Variants of a nanobody designed against a (2Fe-2S)-binding protein

The target was a (2Fe-2S)-binding protein from Pseudomonadota.

Target sequence: MPDIRFIHPDGREDGFEAPDGVSLMQAATGFGVDGIIAECGGSAICATCHVYVEPRWVDRLPPPDDNEQALLDNTAAERRPTSRLSCQIRLGPELQGLTVHVPERQT

Starting nanobody (VHH), numbered sequentially along the chain: EVQLVESGGGLVQPGRSLTLSCAASGFDFRIAVMGWYRQAPGKQRELVAAILDEMLMRADSVKGRFTISRDNAKNSIYLQMNSLRPEDTALYYCAAKEFGATEYSYWGQGTQVTVSS

Structure prediction before any mutation:
Amino acid sequence: MPDIRFIHPDGREDGFEAPDGVSLMQAATGFGVDGIIAECGGSAICATCHVYVEPRWVDRLPPPDDNEQALLDNTAAERRPTSRLSCQIRLGPELQGLTVHVPERQT
Amino acid sequence: EVQLVESGGGLVQPGRSLTLSCAASGFDFRIAVMGWYRQAPGKQRELVAAILDEMLMRADSVKGRFTISRDNAKNSIYLQMNSLRPEDTALYYCAAKEFGATEYSYWGQGTQVTVSS
Repeated sequence: MPDIRFIHPDGREDGFEAPDGVSLMQAATGFGVDGIIAECGGSAICATCHVYVEPRWVDRLPPPDDNEQALLDNTAAERRPTSRLSCQIRLGPELQGLTVHVPERQT
Repeated sequence: EVQLVESGGGLVQPGRSLTLSCAASGFDFRIAVMGWYRQAPGKQRELVAAILDEMLMRADSVKGRFTISRDNAKNSIYLQMNSLRPEDTALYYCAAKEFGATEYSYWGQGTQVTVSS
């Protein structure tokens, strides 16, 4: 079970351990992590599960597809080169220690 | 009526182990977020560990030493505490909340753990 960590804008951290195949969004929303709304429940039709992936992890992820790219242009917080939708990040052993930053807002 | 009943606390020497148990009733245990919190004298209550389905949270201070588990058949969660230290001395609470909630709605009475020579 990979360890994952959310870093909030105020410096608070939420750490999780989740089974392989669970999305980063599912872990966050299940435990009630502040700042991850996921209005569409991970159906890839909204941009309210936006996170900034720490740079060391960016190349470990598959690149966003065209649908994710379009949604990332419409996030409430600034899109950065490290921006991803957390519902599109599937956890696995290769992501042990994955760290992301929660944007200041999702709407 | 929701009830959370903790047990297993006590006085132990540093380096020893304890297992805490919490029996739950009065809500749908399978879909709840269950957790252990602790409060030492003069400190704020802090999360120790939580479990939702197969997903876990643990405080960094207890990683490698404490393990949370659940048994849905018994409506119970457990906290295995190994390598206990004096700073683990606290009142340990079982807590429950609805899936996705930010705050815990239900709390037990607590069980005291004291780690001292």

All structures and binding outcomes described here were predicted by computation, and none was measured.

1. The Phe99Ala mutant, altered in the binder's CDR3, was expected to be a stronger binder than the starting design. Phe99 had rested against target Gly30, which the alanine only grazed. The lost contact did not explain the gain, although a bulky ring may have been awkward to fit beside the end of the target helix. The mutant became the reference, the best design so far and the basis for further replacements.

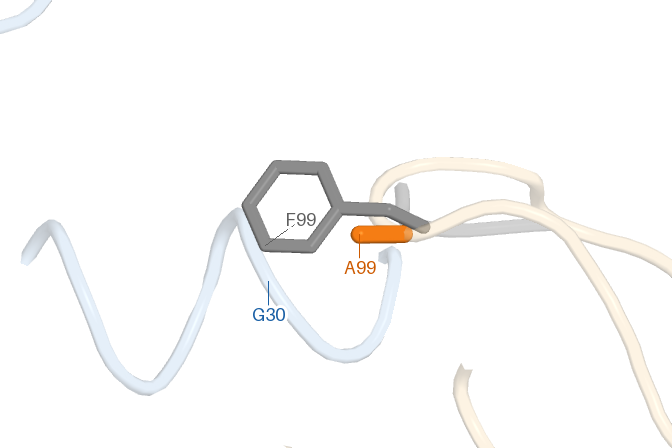
Phe99Ala beside target Gly30, with the old side chain in gray, the new one in orange and the target in blue. The close-ups each come from a single predicted structure, whose polar contacts are dashed; the text goes by what most predictions agree on, which may be fewer bonds.

2. Ile51Phe, in CDR2, was expected to give a far weaker binder than the reference. Ile51 had made only marginal contact with target Phe31, and the mutant could not be placed reliably on the target. The larger ring may have disturbed the nanobody's own packing beneath CDR2, and isoleucine was retained.

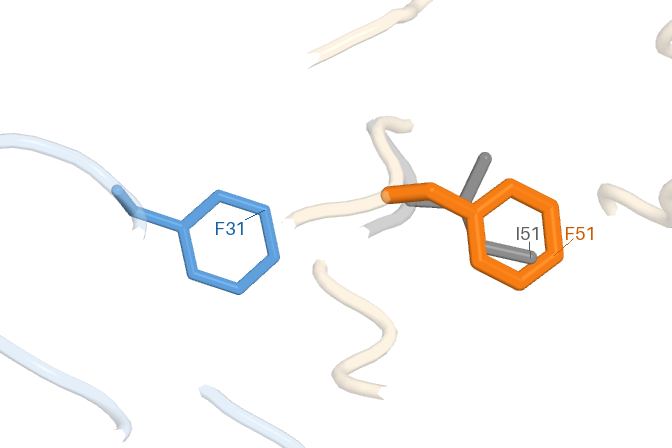
Ile51Phe near target Phe31, with the mutant overlaid on the earlier design's pose.

3. With Met57Gln in CDR2 and Thr102Lys in CDR3, the nanobody was expected to be a stronger binder. Gln57 lay against target Phe16 and Phe31, as the methionine had. Thr102 had scarcely reached target Gly32 and Asp34, whereas Lys102 lay along Gly32, hydrogen-bonded to the backbone of target Gly32 and Val33, and formed a salt bridge with Asp34. A long, positively charged side chain plausibly suited this acidic loop, but the gain could not be assigned to either replacement alone. Both entered the reference.

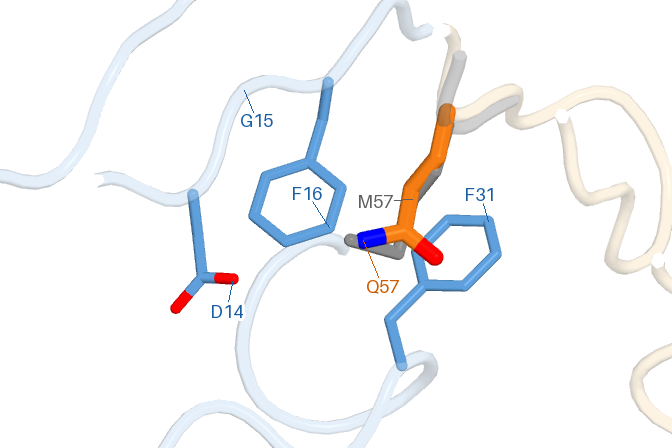
Met57Gln with target Asp14, Gly15, Phe16 and Phe31.

4. The mutant combining Ala50Leu in CDR2 with Gly100Ser in CDR3 was expected to be a much weaker binder and was set aside. In the reference, Ala50 lightly touched target Phe31, and Gly100 shared a main-chain hydrogen bond with target Gly30. The mutant had no dependable binding geometry. Leucine may have crowded Phe31, or serine may have disfavored a backbone shape open to glycine, but the two effects were not separated.

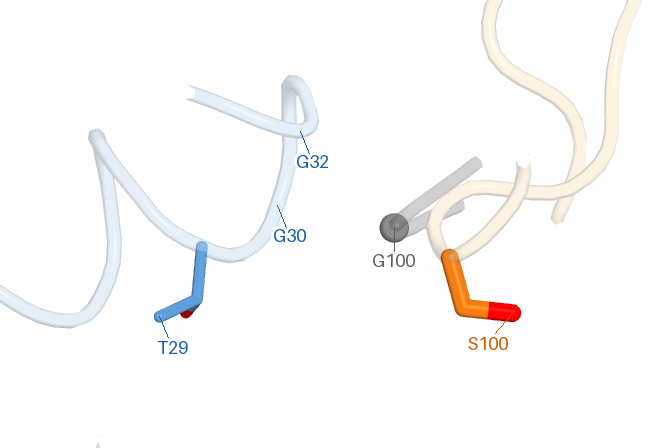
Gly100Ser superimposed on the earlier design's pose, with target Thr29, Gly30 and Gly32.

5. Gln57Leu together with Lys102Phe was expected to yield a far weaker binder. The complex was too uncertain for new contacts to be assigned. Phenylalanine could supply neither the lysine's salt bridge to target Asp34 nor its side-chain hydrogen bonds, while leucine removed a polar amide next to target Phe16 and Phe31. Either change could have contributed, and neither was kept.

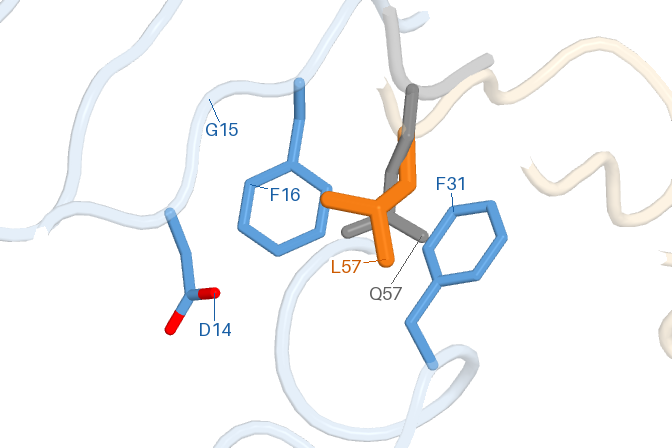
Gln57Leu from the double mutant, with target Asp14, Gly15, Phe16 and Phe31.

6. A weaker binder was expected from Gln57Lys. The lysine preserved the contacts with target Phe16 and Phe31 and added a salt bridge to target Asp14. That ion pair may not have repaid the cost of drawing a charged group partly out of water beside the aromatic rings. Gln57 stayed in the reference.

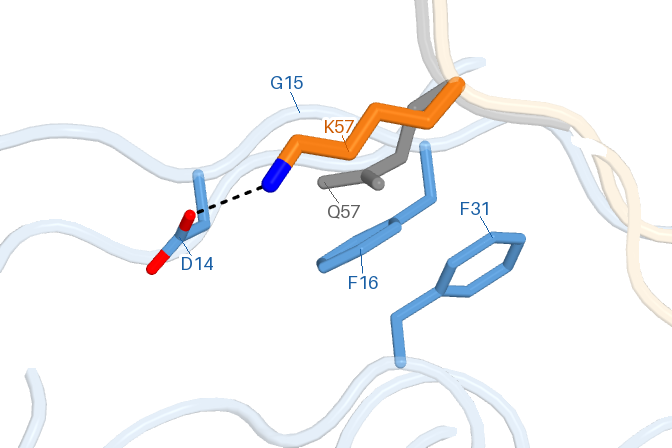
Gln57Lys among target Asp14, Gly15, Phe16 and Phe31.

7. The Gln57Arg mutant was expected to be a weaker binder than the reference and was not carried forward. Like lysine, arginine paired with target Asp14 while remaining against Phe16 and Phe31. The agreement between the two suggested that this site suited a neutral amide better than a positive charge, even with an acidic partner in reach.

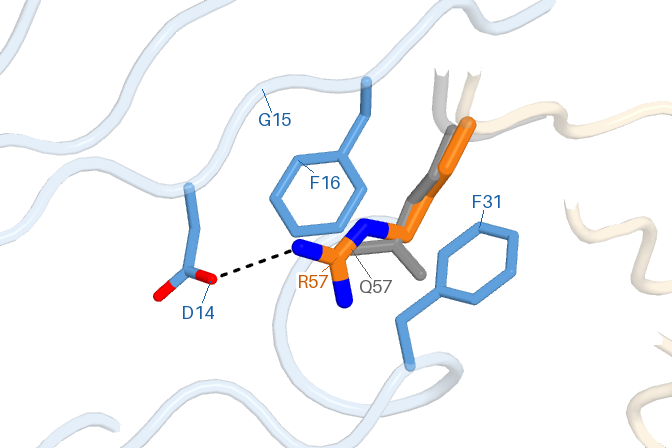
Gln57Arg alongside target Asp14, Gly15, Phe16 and Phe31.

8. Gln57Leu on its own was expected to make the nanobody a much weaker binder. Leucine still touched target Phe16 and Phe31, so the contacts did not account for the loss. Its branched shape may have fitted less well than the slimmer glutamine, or the site may have favored a polar tip. Glutamine was retained, and the result showed that the loss in mutant 5 need not have come from Lys102Phe.

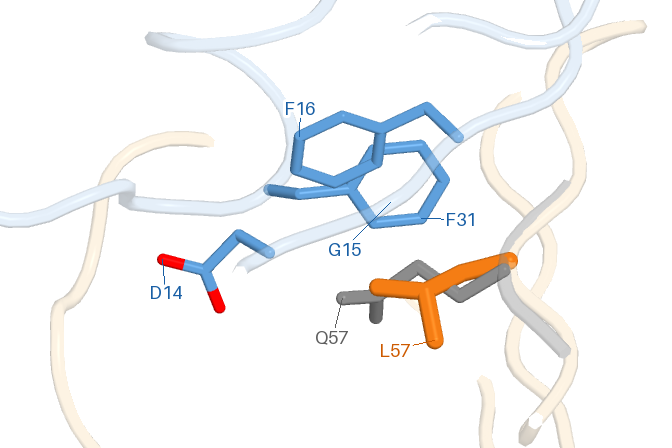
The single replacement Gln57Leu, with target Asp14, Gly15, Phe16 and Phe31.

9. Lys102Arg was expected to leave binding strength about the same. Arginine kept the salt bridge to target Asp34 and also lay against that residue, but it gave up the lysine's contact with target Gly32 and its hydrogen bonds to the loop backbone. The charge pairing common to both side chains may therefore have mattered more than those particular hydrogen bonds. The reference kept Lys102.

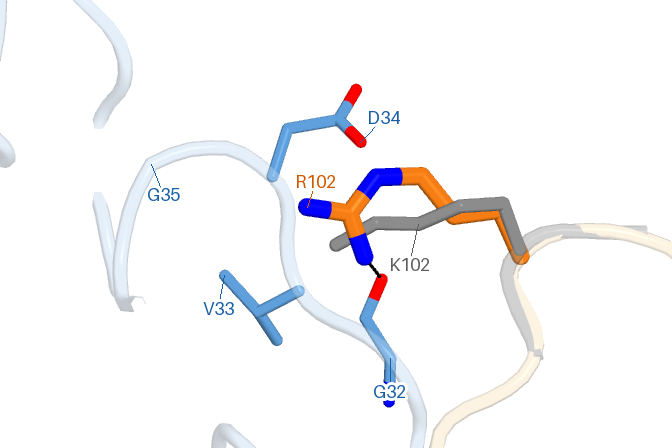
Lys102Arg next to target Gly32, Val33, Asp34 and Gly35.

10. The CDR2 replacement Met55Trp was expected to produce a far weaker binder and was dropped. Met55 had nestled against target Ala18, Ala27 and Phe31. Tryptophan touched these and also target Pro19, Val22 and Gln26, while binder Lys102 gained close contact with target Asp34. The wider footprint did not explain the loss, but a large, rigid ring may have strained a site that accommodated flexible methionine.

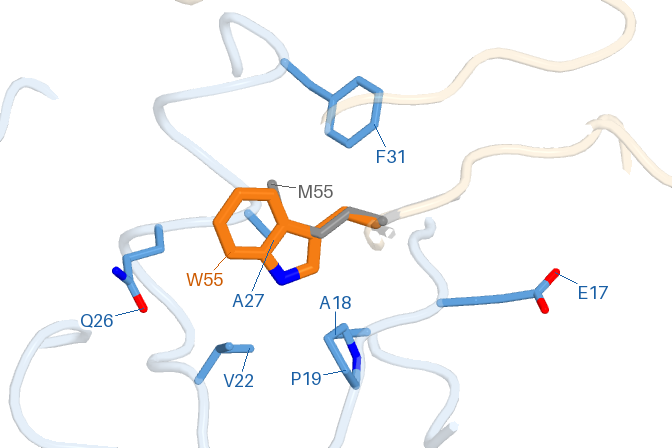
Met55Trp with target Glu17, Ala18, Pro19, Val22, Gln26, Ala27 and Phe31.

11. When Met55Glu was paired with Arg58His, a much weaker binder was expected, and neither replacement was adopted. No trustworthy arrangement of the complex emerged. In the reference geometry, glutamate would have brought a negative charge against nonpolar target Ala18, Ala27 and Phe31, and a mostly neutral histidine would probably have lost the salt bridge from Arg58 to target Glu17. The share of each remained unknown.

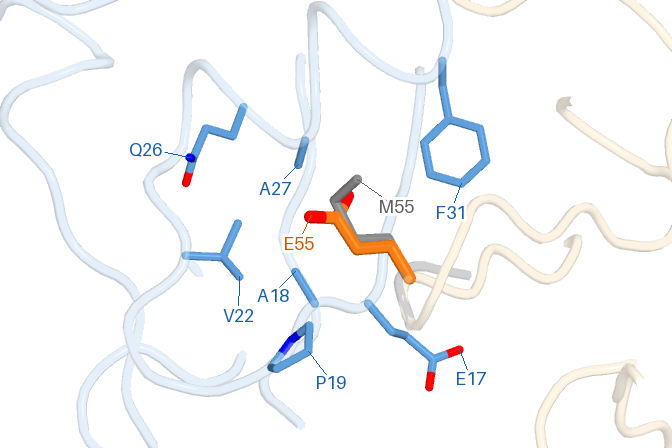
Met55Glu overlaid on the earlier design's pose, with target residues including Ala18, Ala27 and Phe31.

12. The double mutant carrying Met55Tyr and Gln57Val was expected to be a far weaker binder, leaving the reference unchanged. Both original residues had contacted target Phe31, and the mutant's position on the target was uncertain. An aromatic ring at 55 and a branched hydrophobic residue at 57 resembled the unfavorable changes in mutants 10 and 8, so both may have played a part.

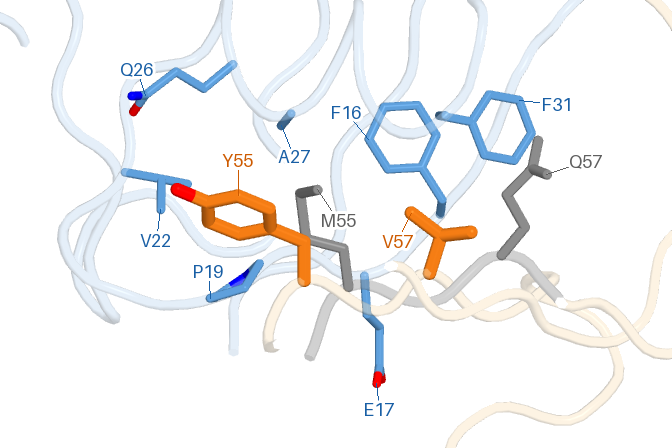
Met55Tyr and Gln57Val with target residues including Phe16, Pro19, Ala27 and Phe31.

13. For Leu52Glu, in CDR2, the expectation was a much weaker binder. Glutamate occupied the leucine's place against target Gly30 and Phe31. The partners were the same, so the loss probably reflected chemistry: a carboxylate now faced an aromatic ring and the end of a helix, with no salt bridge to offset its charge. Leu52 was retained.

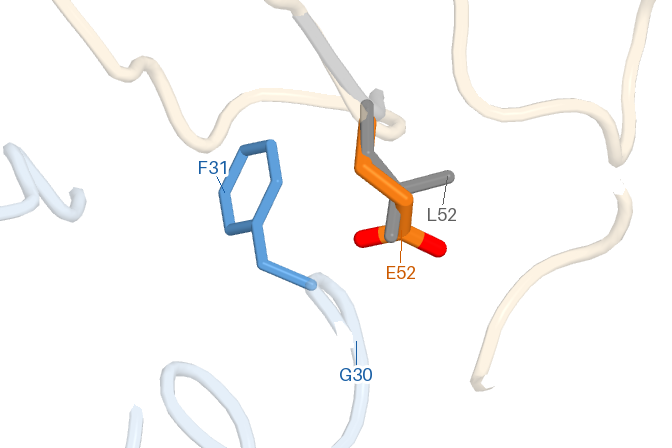
Leu52Glu beside target Gly30 and Phe31.

14. The Arg58Lys mutant was expected to be about as strong a binder as the reference. Lysine reproduced the arginine's salt bridge with target Glu17, which suggested that the two basic side chains were largely interchangeable here. The replacement was not carried forward.

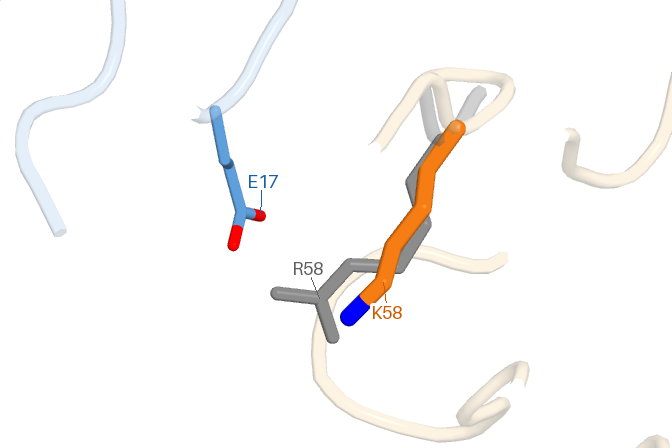
Arg58Lys with target Glu17.

15. Leu52Ser was expected to result in a far weaker binder and was discarded. Serine still touched target Phe31 and formed a hydrogen bond to the backbone of target Gly30, but binder Gly100 lost its own main-chain bond to that glycine. Taken with Leu52Glu, this suggested that position 52 needed nonpolar bulk, for which a new hydrogen bond was a poor substitute.

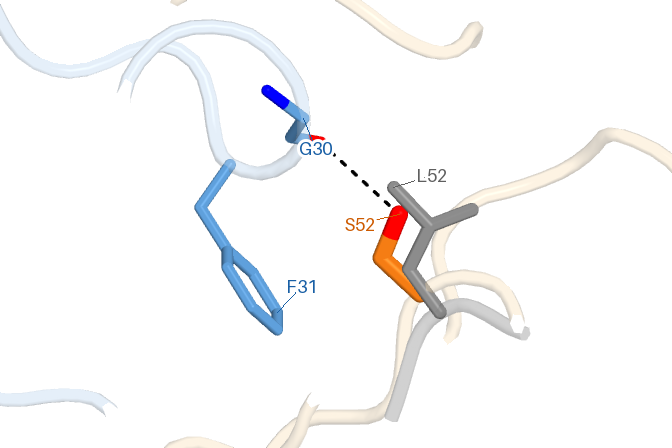
Leu52Ser near target Gly30 and Phe31.

16. With Arg58Pro, the nanobody was expected to be a stronger binder. The salt bridge to target Glu17 disappeared, and the proline ring rested against that glutamate instead. The contacts alone did not explain the gain. Proline restricts the backbone and may have steadied the stretch of CDR2 bearing Met55, Leu56 and Gln57, as neither arginine nor lysine could. This mutant became the reference.

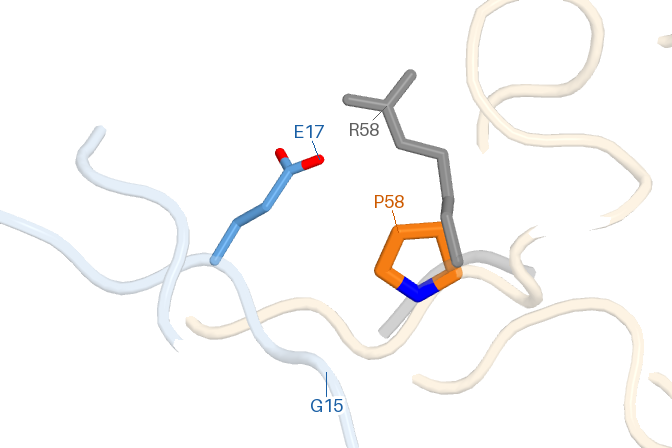
Arg58Pro with target Gly15 and Glu17.

Mutant 16 ranked highest in the series, carrying Met57Gln, Arg58Pro, Phe99Ala and Thr102Lys. It was expected to be a far stronger binder than the starting design, and its interface was modelled with moderate confidence.

Final sequence: EVQLVESGGGLVQPGRSLTLSCAASGFDFRIAVMGWYRQAPGKQRELVAAILDEMLQPADSVKGRFTISRDNAKNSIYLQMNSLRPEDTALYYCAAKEAGAKEYSYWGQGTQVTVSS

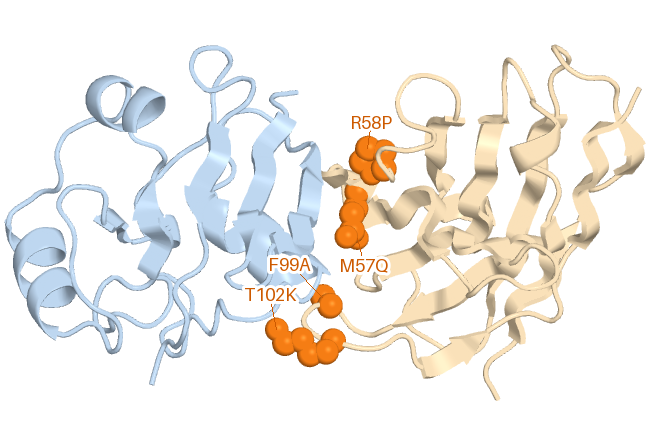
The whole final complex, with the target in pale blue, the binder in pale orange and the side chains that differ from the start as orange spheres.

Overall, the predictions favored a binder that surrounded target Phe31 with closely fitting, uncharged side chains. Binder Val33, Ala50, Leu52, Met55 and Gln57 all met that residue, so CDR2 carried much of the interface. The preferred residues were a nonpolar leucine at 52, a flexible methionine at 55, a neutral glutamine at 57 and a proline at 58, with isoleucine at 51. In CDR3, the predictions favored a small residue at 99, and either lysine or arginine at 102 paired with target Asp34.

Hydrogen bonds to the target backbone framed this core, from binder Leu56 to Glu17, Gly100 to Gly30 and Lys97 to Phe31. Framework Asp60 and Lys63 added salt bridges to target Arg5 and Asp3, respectively. None of these supporting positions was varied on its own.

The predictions disfavored large aromatic residues at binder positions 51 and 55, acidic or small polar residues at 52, and positive charge or a branched hydrophobic side chain at 57. Around target Phe31, an added salt bridge or a broader contact surface appeared to count for less than a side chain of suitable shape and polarity.